# Reading the interface between a minibinder and a DUF2000 protein

The target is a DUF2000 domain-containing protein from Pseudomonadota: MSHRCVLIINPALPTGLIANTAAVLALGIGKLQPDINGPLITDSEGLLHQGITQLPLPILAADVERLHSLRQQAAELVPDLQVVDFCQEAQTARSYEQYSERLAQDGRHLTYHGLLLFGPKALVTSLSGNLPLLK

The starting binder has 63 residues: ELEFDYPLDEEEEDIVKALQIIQKSDPGLDVKKELKRIKENEKKRIKEIDEEYGGNGILNRLA

Here is the predicted structure of the unmutated complex.
Amino acid sequence: MSHRCVLIINPALPTGLIANTAAVLALGIGKLQPDINGPLITDSEGLLHQGITQLPLPILAADVERLHSLRQQAAELVPDLQVVDFCQEAQTARSYEQYSERLAQDGRHLTYHGLLLFGPKALVTSLSGNLPLLK
Amino acid sequence: ELEFDYPLDEEEEDIVKALQIIQKSDPGLDVKKELKRIKENEKKRIKEIDEEYGGNGILNRLA
């Protein structure tokens, strides 16, 4: 059974924040699943190229309300599904400790910028399969 | 128990199982309708990638 990795990002965000959100999510899954990246490669001139993803990383679009419901639905498929999230409360926190405190105080009202789903194709597809590509 | 007008393949059966898990906490989810939307959207995304990005390359970085 093959695994898939998709990102789902709020298309209303400014371009820079969309890019940053994708980077944050990718770093998260890269730690959890380091084998997603391929090896170091030496090119014909001797230049070294660090390993990059071996998996497709499609970026799909969902608005704030949909991202919130998707995050709740994704929790029902854990631990077979791995989820990385990135929210406004994390983005605007002055420290990881402040982010942690915000999550402890009110996890039900987070404003998600994006999600990343990694797992068996059927699980990822059940949540993301009807979403459009980010344009 | 859900009945479909056609036999599901193995992948479709696995998607339905996942949707049924989600449905327990989201009872408004219509599993048959959702599977249909998923399959239709997959065709749309493949066509879009082919027309707009010149096909889906071997490594599929954008798809």

Binder helix 1 lies against a helical target surface that includes Leu77 and Lys121 to Leu127. Helix 2 follows the target's terminal loop, Gly129 to Lys135, and the binder's tail reaches target Thr53. Nothing here is assayed: all structures and effects on binding are a model's predictions.

Each round modifies the current lead, the best design so far. Substitutions are always in the binder.

## Round 1

In silico, Glu11→Tyr, Ile15→His and Glu52→Tyr should sharply lower affinity. They remove salt bridges to target Lys121 and Lys135 and put a polar ring where Ile15 rests on target Ala122, Thr125 and Ser126. The variant cannot be placed reliably, so which loss matters is unclear.

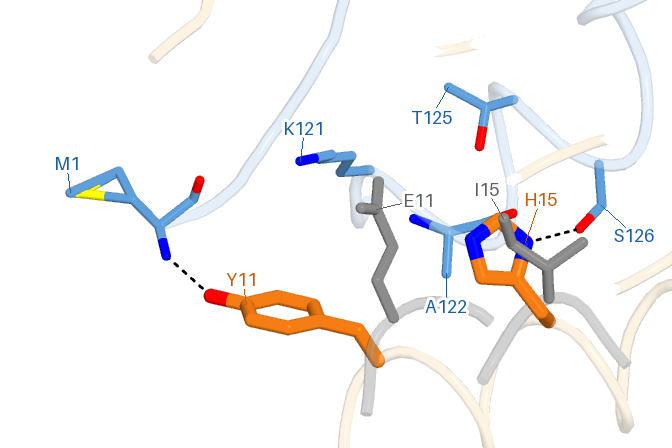
Ile15→His and Glu11→Tyr near target Lys121, Ala122, Thr125 and Ser126, with old side chains gray, new ones orange and target residues blue. Each close-up shows one of several predicted models, with close polar atoms joined by dashes; some don't hold up in repeat predictions, and the text doesn't count them.

## Round 2

Asn41→Leu, Arg45→Phe and Arg61→Lys, placed in the current lead, shift predicted binding unfavorably. Leucine keeps the packing of Asn41 but cannot make its hydrogen bonds to the target backbone at Gly129 and Leu131. Phe45 meets target Arg4 and Pro58 instead of Leu60 and Leu133, and Lys61 drops the bond to target Thr53. The whole binder shifts, plausibly for want of these polar anchors.

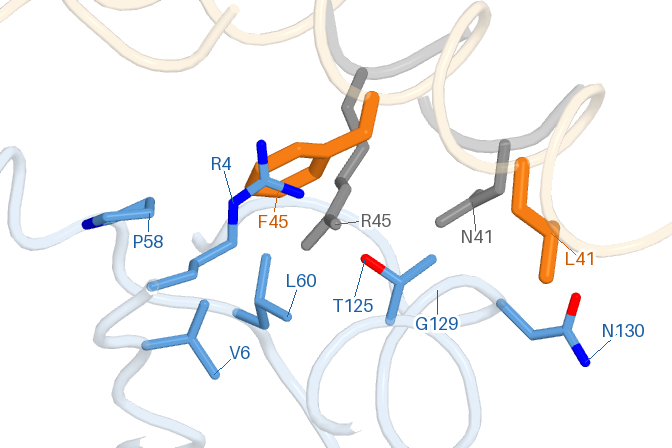
Arg45→Phe and Asn41→Leu near target Arg4, Pro58, Gly129 and Asn130, with the old binder laid onto the new pose.

## Round 3

Glu11→Lys, Glu34→Thr and Ile38→Phe give what is predicted to be a far worse binder. No trustworthy complex emerges. Lys11 may repel target Lys121, and phenylalanine may fit poorly against target Thr125 and Gly129. Glu34, which hydrogen-bonds to target Asn130, is also gone.

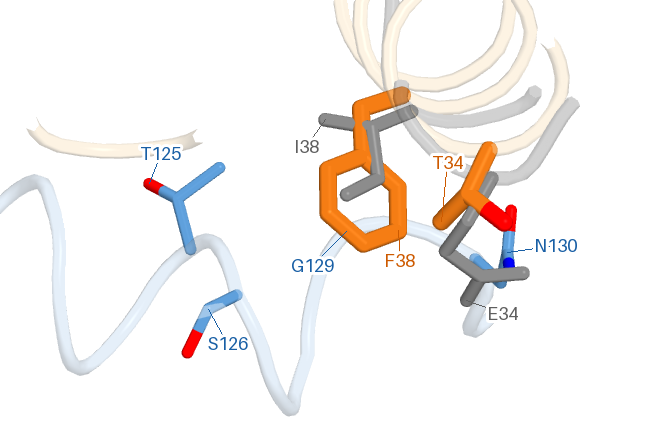
Ile38→Phe and Glu34→Thr beside target Thr125, Ser126, Gly129 and Asn130.

## Round 4

With Arg45→Gln, Gly54→Phe and Asn60→Leu, computed affinity is lower than the current lead's. Gln45 trades packing on target Leu60 and Leu133 for a hydrogen bond to the backbone of target Leu131. Leu60 settles against target Pro56, while Phe54 finds no lasting partner. These contacts do not explain the decline, though losing glycine's flexibility might strain the binder's loop.

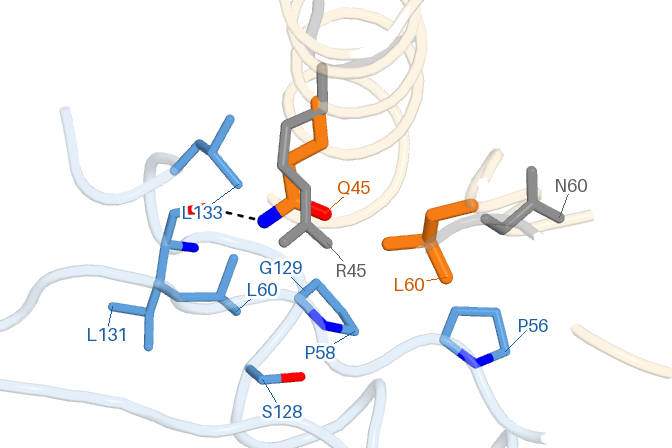
Arg45→Gln and Asn60→Leu with target Pro56, Leu60, Leu131 and Leu133.

## Round 5

Upon Ile15→Pro, Ile21→Met and Arg61→Ile, the complex is expected to form far less readily. Its geometry is uncertain, but proline lacks a backbone NH and probably disrupts helix 1 where it meets the target. Ile61 also cannot reproduce arginine's hydrogen bond to target Thr53.

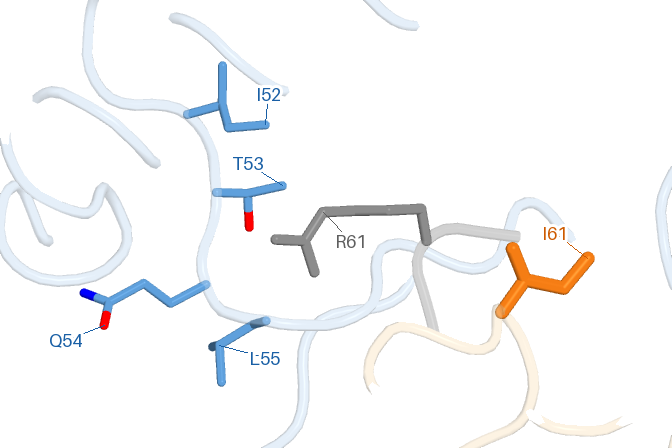
Arg61→Ile near target Thr53 and Gln54, with the variant laid onto the earlier pose.

## Round 6

The sequence containing Asn41→Arg, Arg45→Phe and Leu62→Arg is predicted to bind much more loosely. There is no dependable arrangement to inspect. A long arginine may be unable to replace the short amide of Asn41, which reaches the target backbone at Gly129 and Leu131.

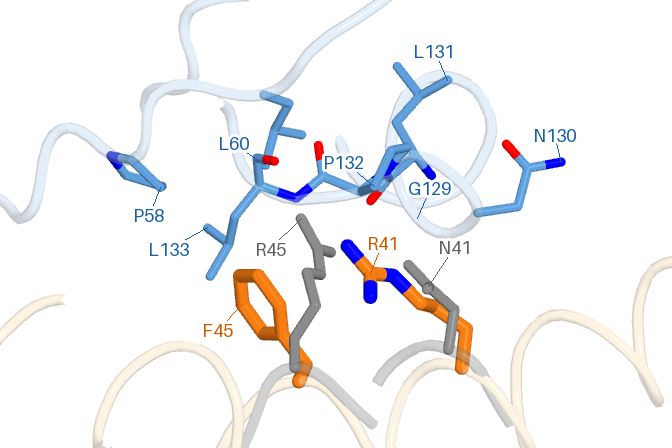
Arg45→Phe and Asn41→Arg near target Leu60, Gly129, Leu131 and Leu133, with the variant laid onto the earlier pose.

## Round 7

In silico, Glu11→Asp, Ile22→Thr and Tyr53→Asn should lower affinity. Asp11 keeps the salt bridge to target Lys121 but loses the packing, and the smaller, polar Thr22 no longer reaches target Leu127. Position 53 has no stable contact before or after. Reduced nonpolar burial is a plausible cause, although polar links to target Asn130 and Lys135 also disappear.

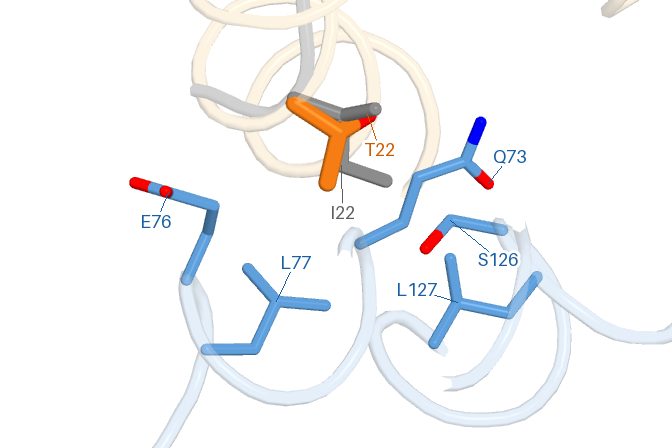
Ile22→Thr among target Gln73, Leu77 and Leu127.

## Round 8

Glu48→Leu, Glu52→Lys and Asn60→His shift modelled binding unfavorably. Leu48 still lies against target Leu133, but Lys52 and His60 hold on to nothing. Both glutamates pair with target Lys135 in the current lead, so leaving that lysine without either partner may be the cost.

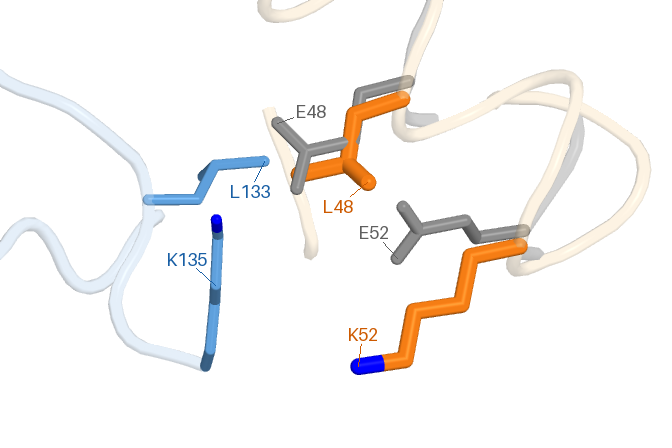
Glu48→Leu and Glu52→Lys beside target Leu133 and Lys135.

## Round 9

Ile21→Met with Glu48→Asp is predicted to be roughly neutral. Met21 keeps target Leu77 but loses Glu76, and Asp48 keeps the salt bridge to target Lys135 while giving up its packing. Preserving each side chain's chemical character seems sufficient here. The starting design remains the lead.

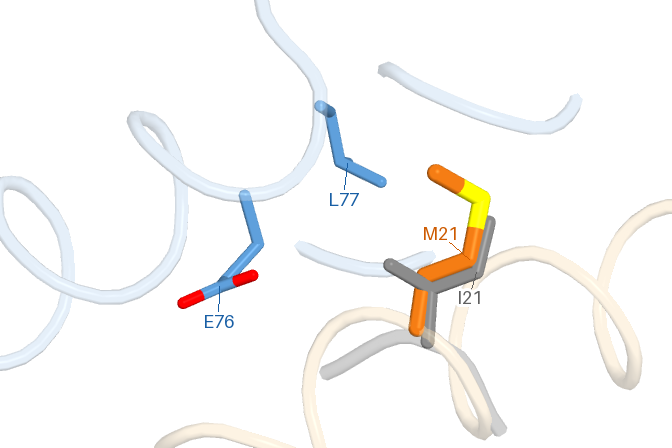
Ile21→Met beside target Glu76 and Leu77.

## Round 10

For Glu11→Gln, Ser25→Tyr and Glu48→Val, computed affinity is lower than the current lead's. The charges facing target Lys121 and Lys135 from positions 11 and 48 vanish, and a large ring replaces serine beside target Glu76. Any of these could contribute, and the binder's placement is too uncertain to say more.

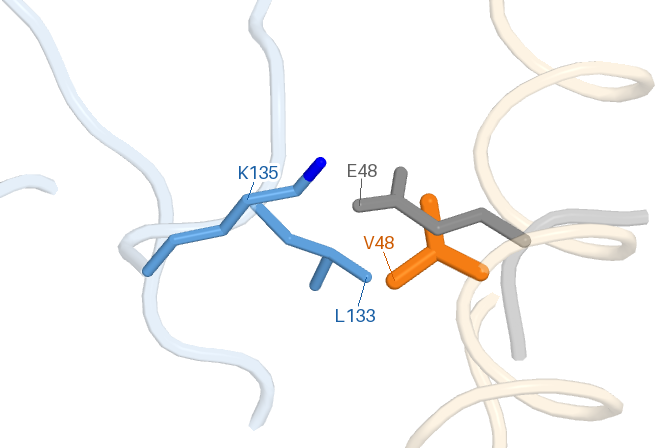
Glu48→Val near target Leu133 and Lys135.

## Round 11

Upon Arg37→Glu and Arg45→Gln, the complex is expected to form more readily, and this variant becomes the current lead. Gln45 again bonds to the backbone of target Leu131, and binder Ser25 gains a hydrogen bond to target Glu76. Glu37, like the arginine, only grazes target Asn130. Arg45→Gln also appears in the unfavorable round 4, so the accompanying substitutions evidently matter.

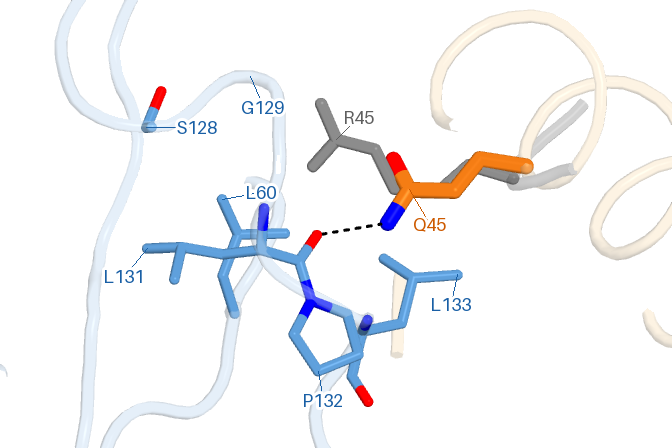
Arg45→Gln with target Leu60, Leu131 and Leu133.

## Round 12

The sequence containing Ile38→Tyr, Asn41→Tyr and Asn56→Ile is predicted to bind much more loosely. The model settles on no convincing complex. Positions 38 and 41 both lie against target Gly129, where aromatic rings may crowd the loop, and the hydrogen-bonding amide of Asn41 is sacrificed.

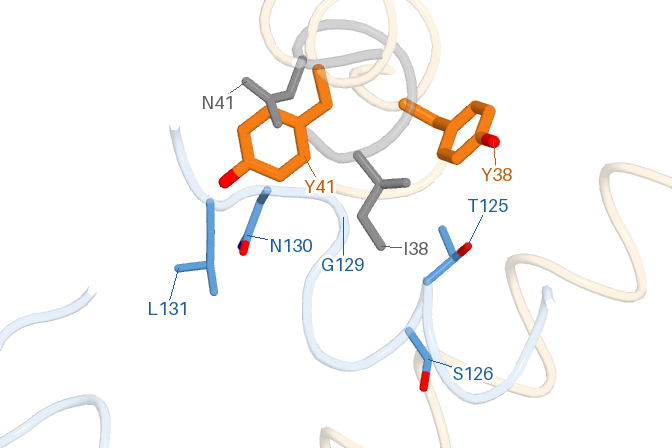
Asn41→Tyr and Ile38→Tyr near target Thr125, Gly129 and Asn130, with the variant laid onto the earlier pose.

## Round 13

In silico, Glu11→Tyr, Tyr53→Leu and Asn56→Ile should lower affinity. Tyr11 lies across target Lys121 and Ala122 and hydrogen-bonds to Thr125, but cannot form a salt bridge. Binder Glu52 also loses its bridge to target Lys135, while positions 53 and 56 stay unengaged. The new contacts apparently do not repay the lost charge pairs.

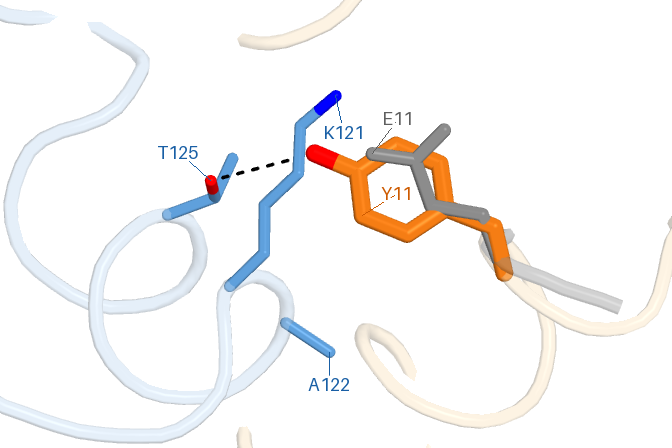
Glu11→Tyr beside target Lys121, Ala122 and Thr125.

## Round 14

Glu34→Thr, Leu62→Ile and Ala63→Asp shift predicted binding favorably, and all are carried forward. Thr34 gives up the hydrogen bond to target Asn130, but binder Glu37 takes it over and Ile38 adds packing there. Ile62 stays against target Pro58, and Asp63 hydrogen-bonds through its backbone to target Arg4 and Lys121. A better-secured tail may help, though no substitution is isolated.

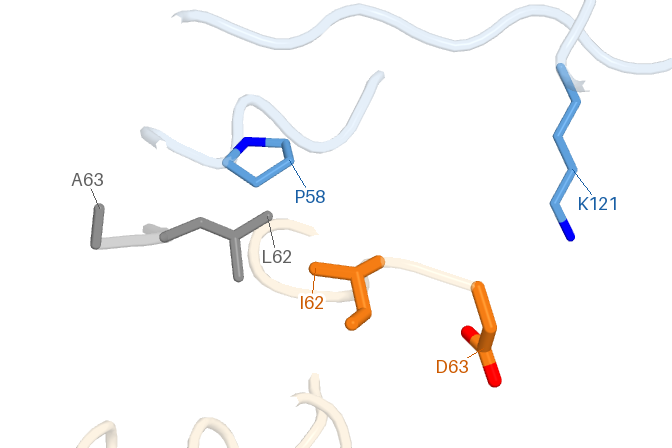
Ala63→Asp and Leu62→Ile near target Pro58 and Lys121, with the old binder laid onto the new pose.

## Round 15

Gln20→Leu, Glu52→Gln and Ile58→Phe give what is predicted to be a better binder, which becomes the current lead. Gln52 exchanges a salt bridge for packing on target Leu133 and Lys135 and a hydrogen bond to the Leu134 backbone. Phe58 rests on target Gln54, while Leu20 has no lasting contact.

The unchanged binder Tyr53 now bonds to the backbone of target Ile59 and leans on target Leu133. Together, these changes suggest a closer fit at the end of helix 2.

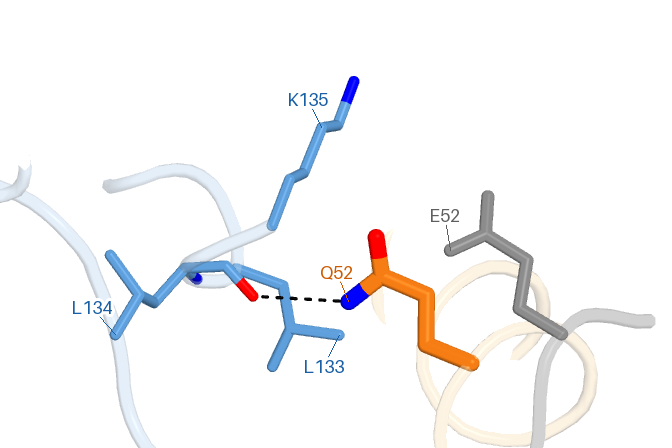
Glu52→Gln with target Leu133, Leu134 and Lys135.

## Round 16

With Glu11→Gln and Tyr53→Ile, computed affinity falls far below the current lead's. Neutral Gln11 only brushes target Lys121. Ile53, lacking both ring and hydroxyl, loses target Ile59 and Leu133, and neighboring Gln52 lets go of the target too. Weakening both helices at once could explain the size of the drop.

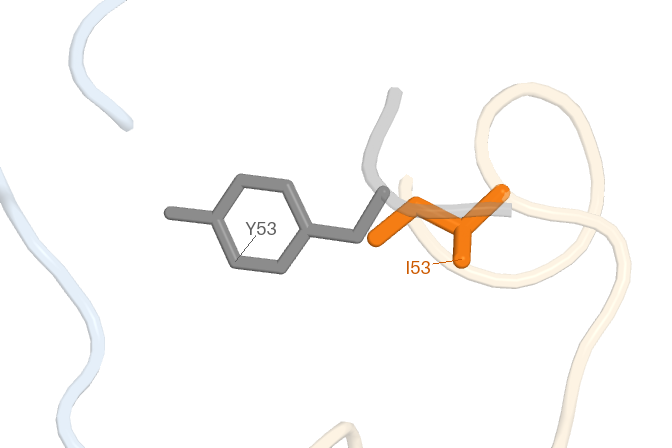
Tyr53→Ile, with the old binder laid onto the new pose and no target residue close enough to draw.

## Round 17

Upon Ile38→Arg and Ile49→Leu, the complex is expected to form far less readily. Arg38 keeps its packing and bonds to the target backbone at Thr125 and Ser126, and Leu49 adds target Pro58. However, Arg38 brings positive charge close to target Arg66, and binder Glu37, Asn41 and Gln52 lose hydrogen bonds along the terminal loop. Repulsion and these losses probably outweigh the gains.

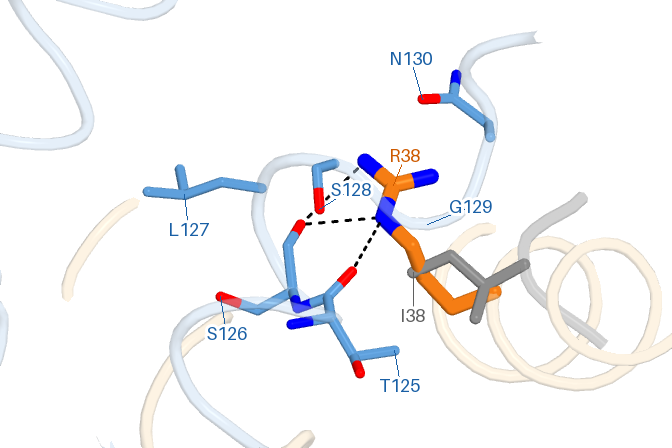
Ile38→Arg against target Thr125, Ser126, Gly129 and Asn130.

## Round 18

The sequence containing Leu19→Gly, Ile38→Val and Gln52→Asp is predicted to bind much more loosely. Gly19 and Val38 both lose target Ser126, and glycine may also destabilize helix 1. Asp52 restores a salt bridge to target Lys135, but glutamine's packing and backbone bond vanish, as do the contacts of binder Tyr53. Charge pairing alone seems a poor replacement.

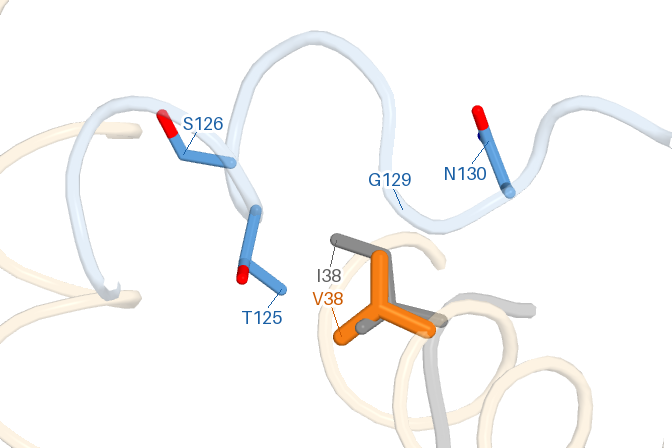
Ile38→Val near target Thr125, Ser126, Gly129 and Asn130.

## Round 19

In silico, Glu37→Arg, Lys44→Glu and Phe58→Tyr should leave affinity about the same, and the lead is unchanged. Tyr58 and Gln45 gain hydrogen bonds to the target backbone at Thr53 and Ser128, while positions 37 and 52 lose theirs to target Asn130 and Leu134. Glu44 stays unengaged. The gains and losses appear to cancel.

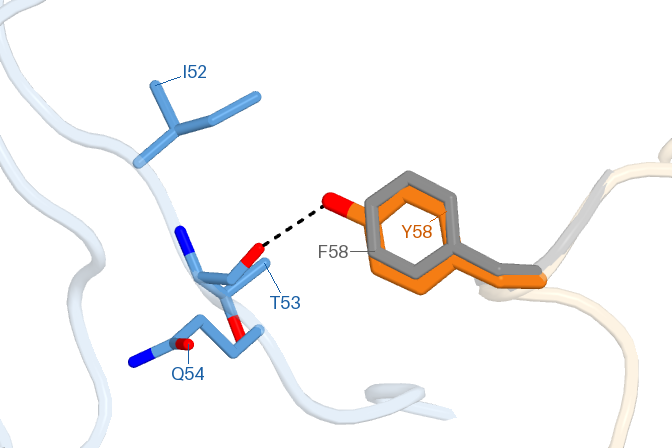
Phe58→Tyr beside target Ile52, Thr53 and Gln54.

## What this target wants

The best design comes from round 15: ELEFDYPLDEEEEDIVKALLIIQKSDPGLDVKKTLKEIKENEKKQIKEIDEQYGGNGFLNRID

It carries Gln20→Leu, Glu34→Thr, Arg37→Glu, Arg45→Gln, Glu52→Gln, Ile58→Phe, Leu62→Ile and Ala63→Asp. It is predicted to bind far better than the start, with a confidently modelled interface.

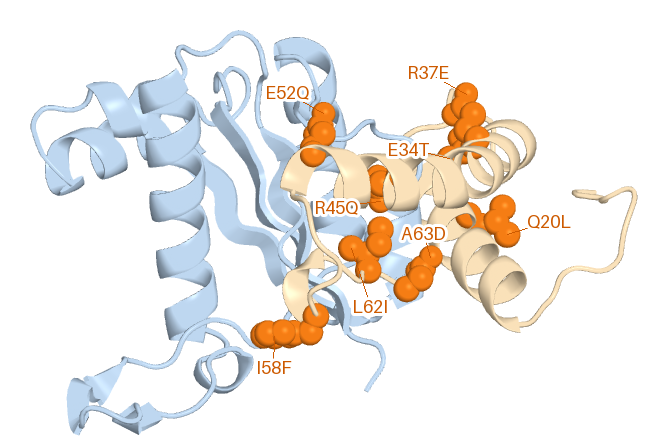
The final complex, with the target pale blue, the binder pale orange and side chains that differ from the start as orange spheres.

Because substitutions always come in groups, preferences at single positions are inferences. On helix 1, the predictions favor Glu11 opposite target Lys121 and a nonpolar face formed by Ile15, Ala18, Leu19, Ile21 and Ile22, with methionine tolerated at 21. Binder Ser25 and Asp26 add hydrogen bonds to target Glu76 and Gln73.

On helix 2, they favor Ile38 against target Thr125 and Gly129, Glu37 toward target Asn130, and neutral polar side chains that reach the target's backbone: Asn41, Gln45, Gln52 and Tyr53. Glu48 and Ile49 cover target Leu133, with aspartate tolerated at 48. In the tail, nonpolar Phe58, Leu59 and Ile62 cover the target loop from Thr53 to Pro58.

The predictions disfavor variants that replace Glu11, Ile38, Asn41 or Tyr53, put proline, glycine or polar residues into the nonpolar face of helix 1, or leave target Lys135 without a partner.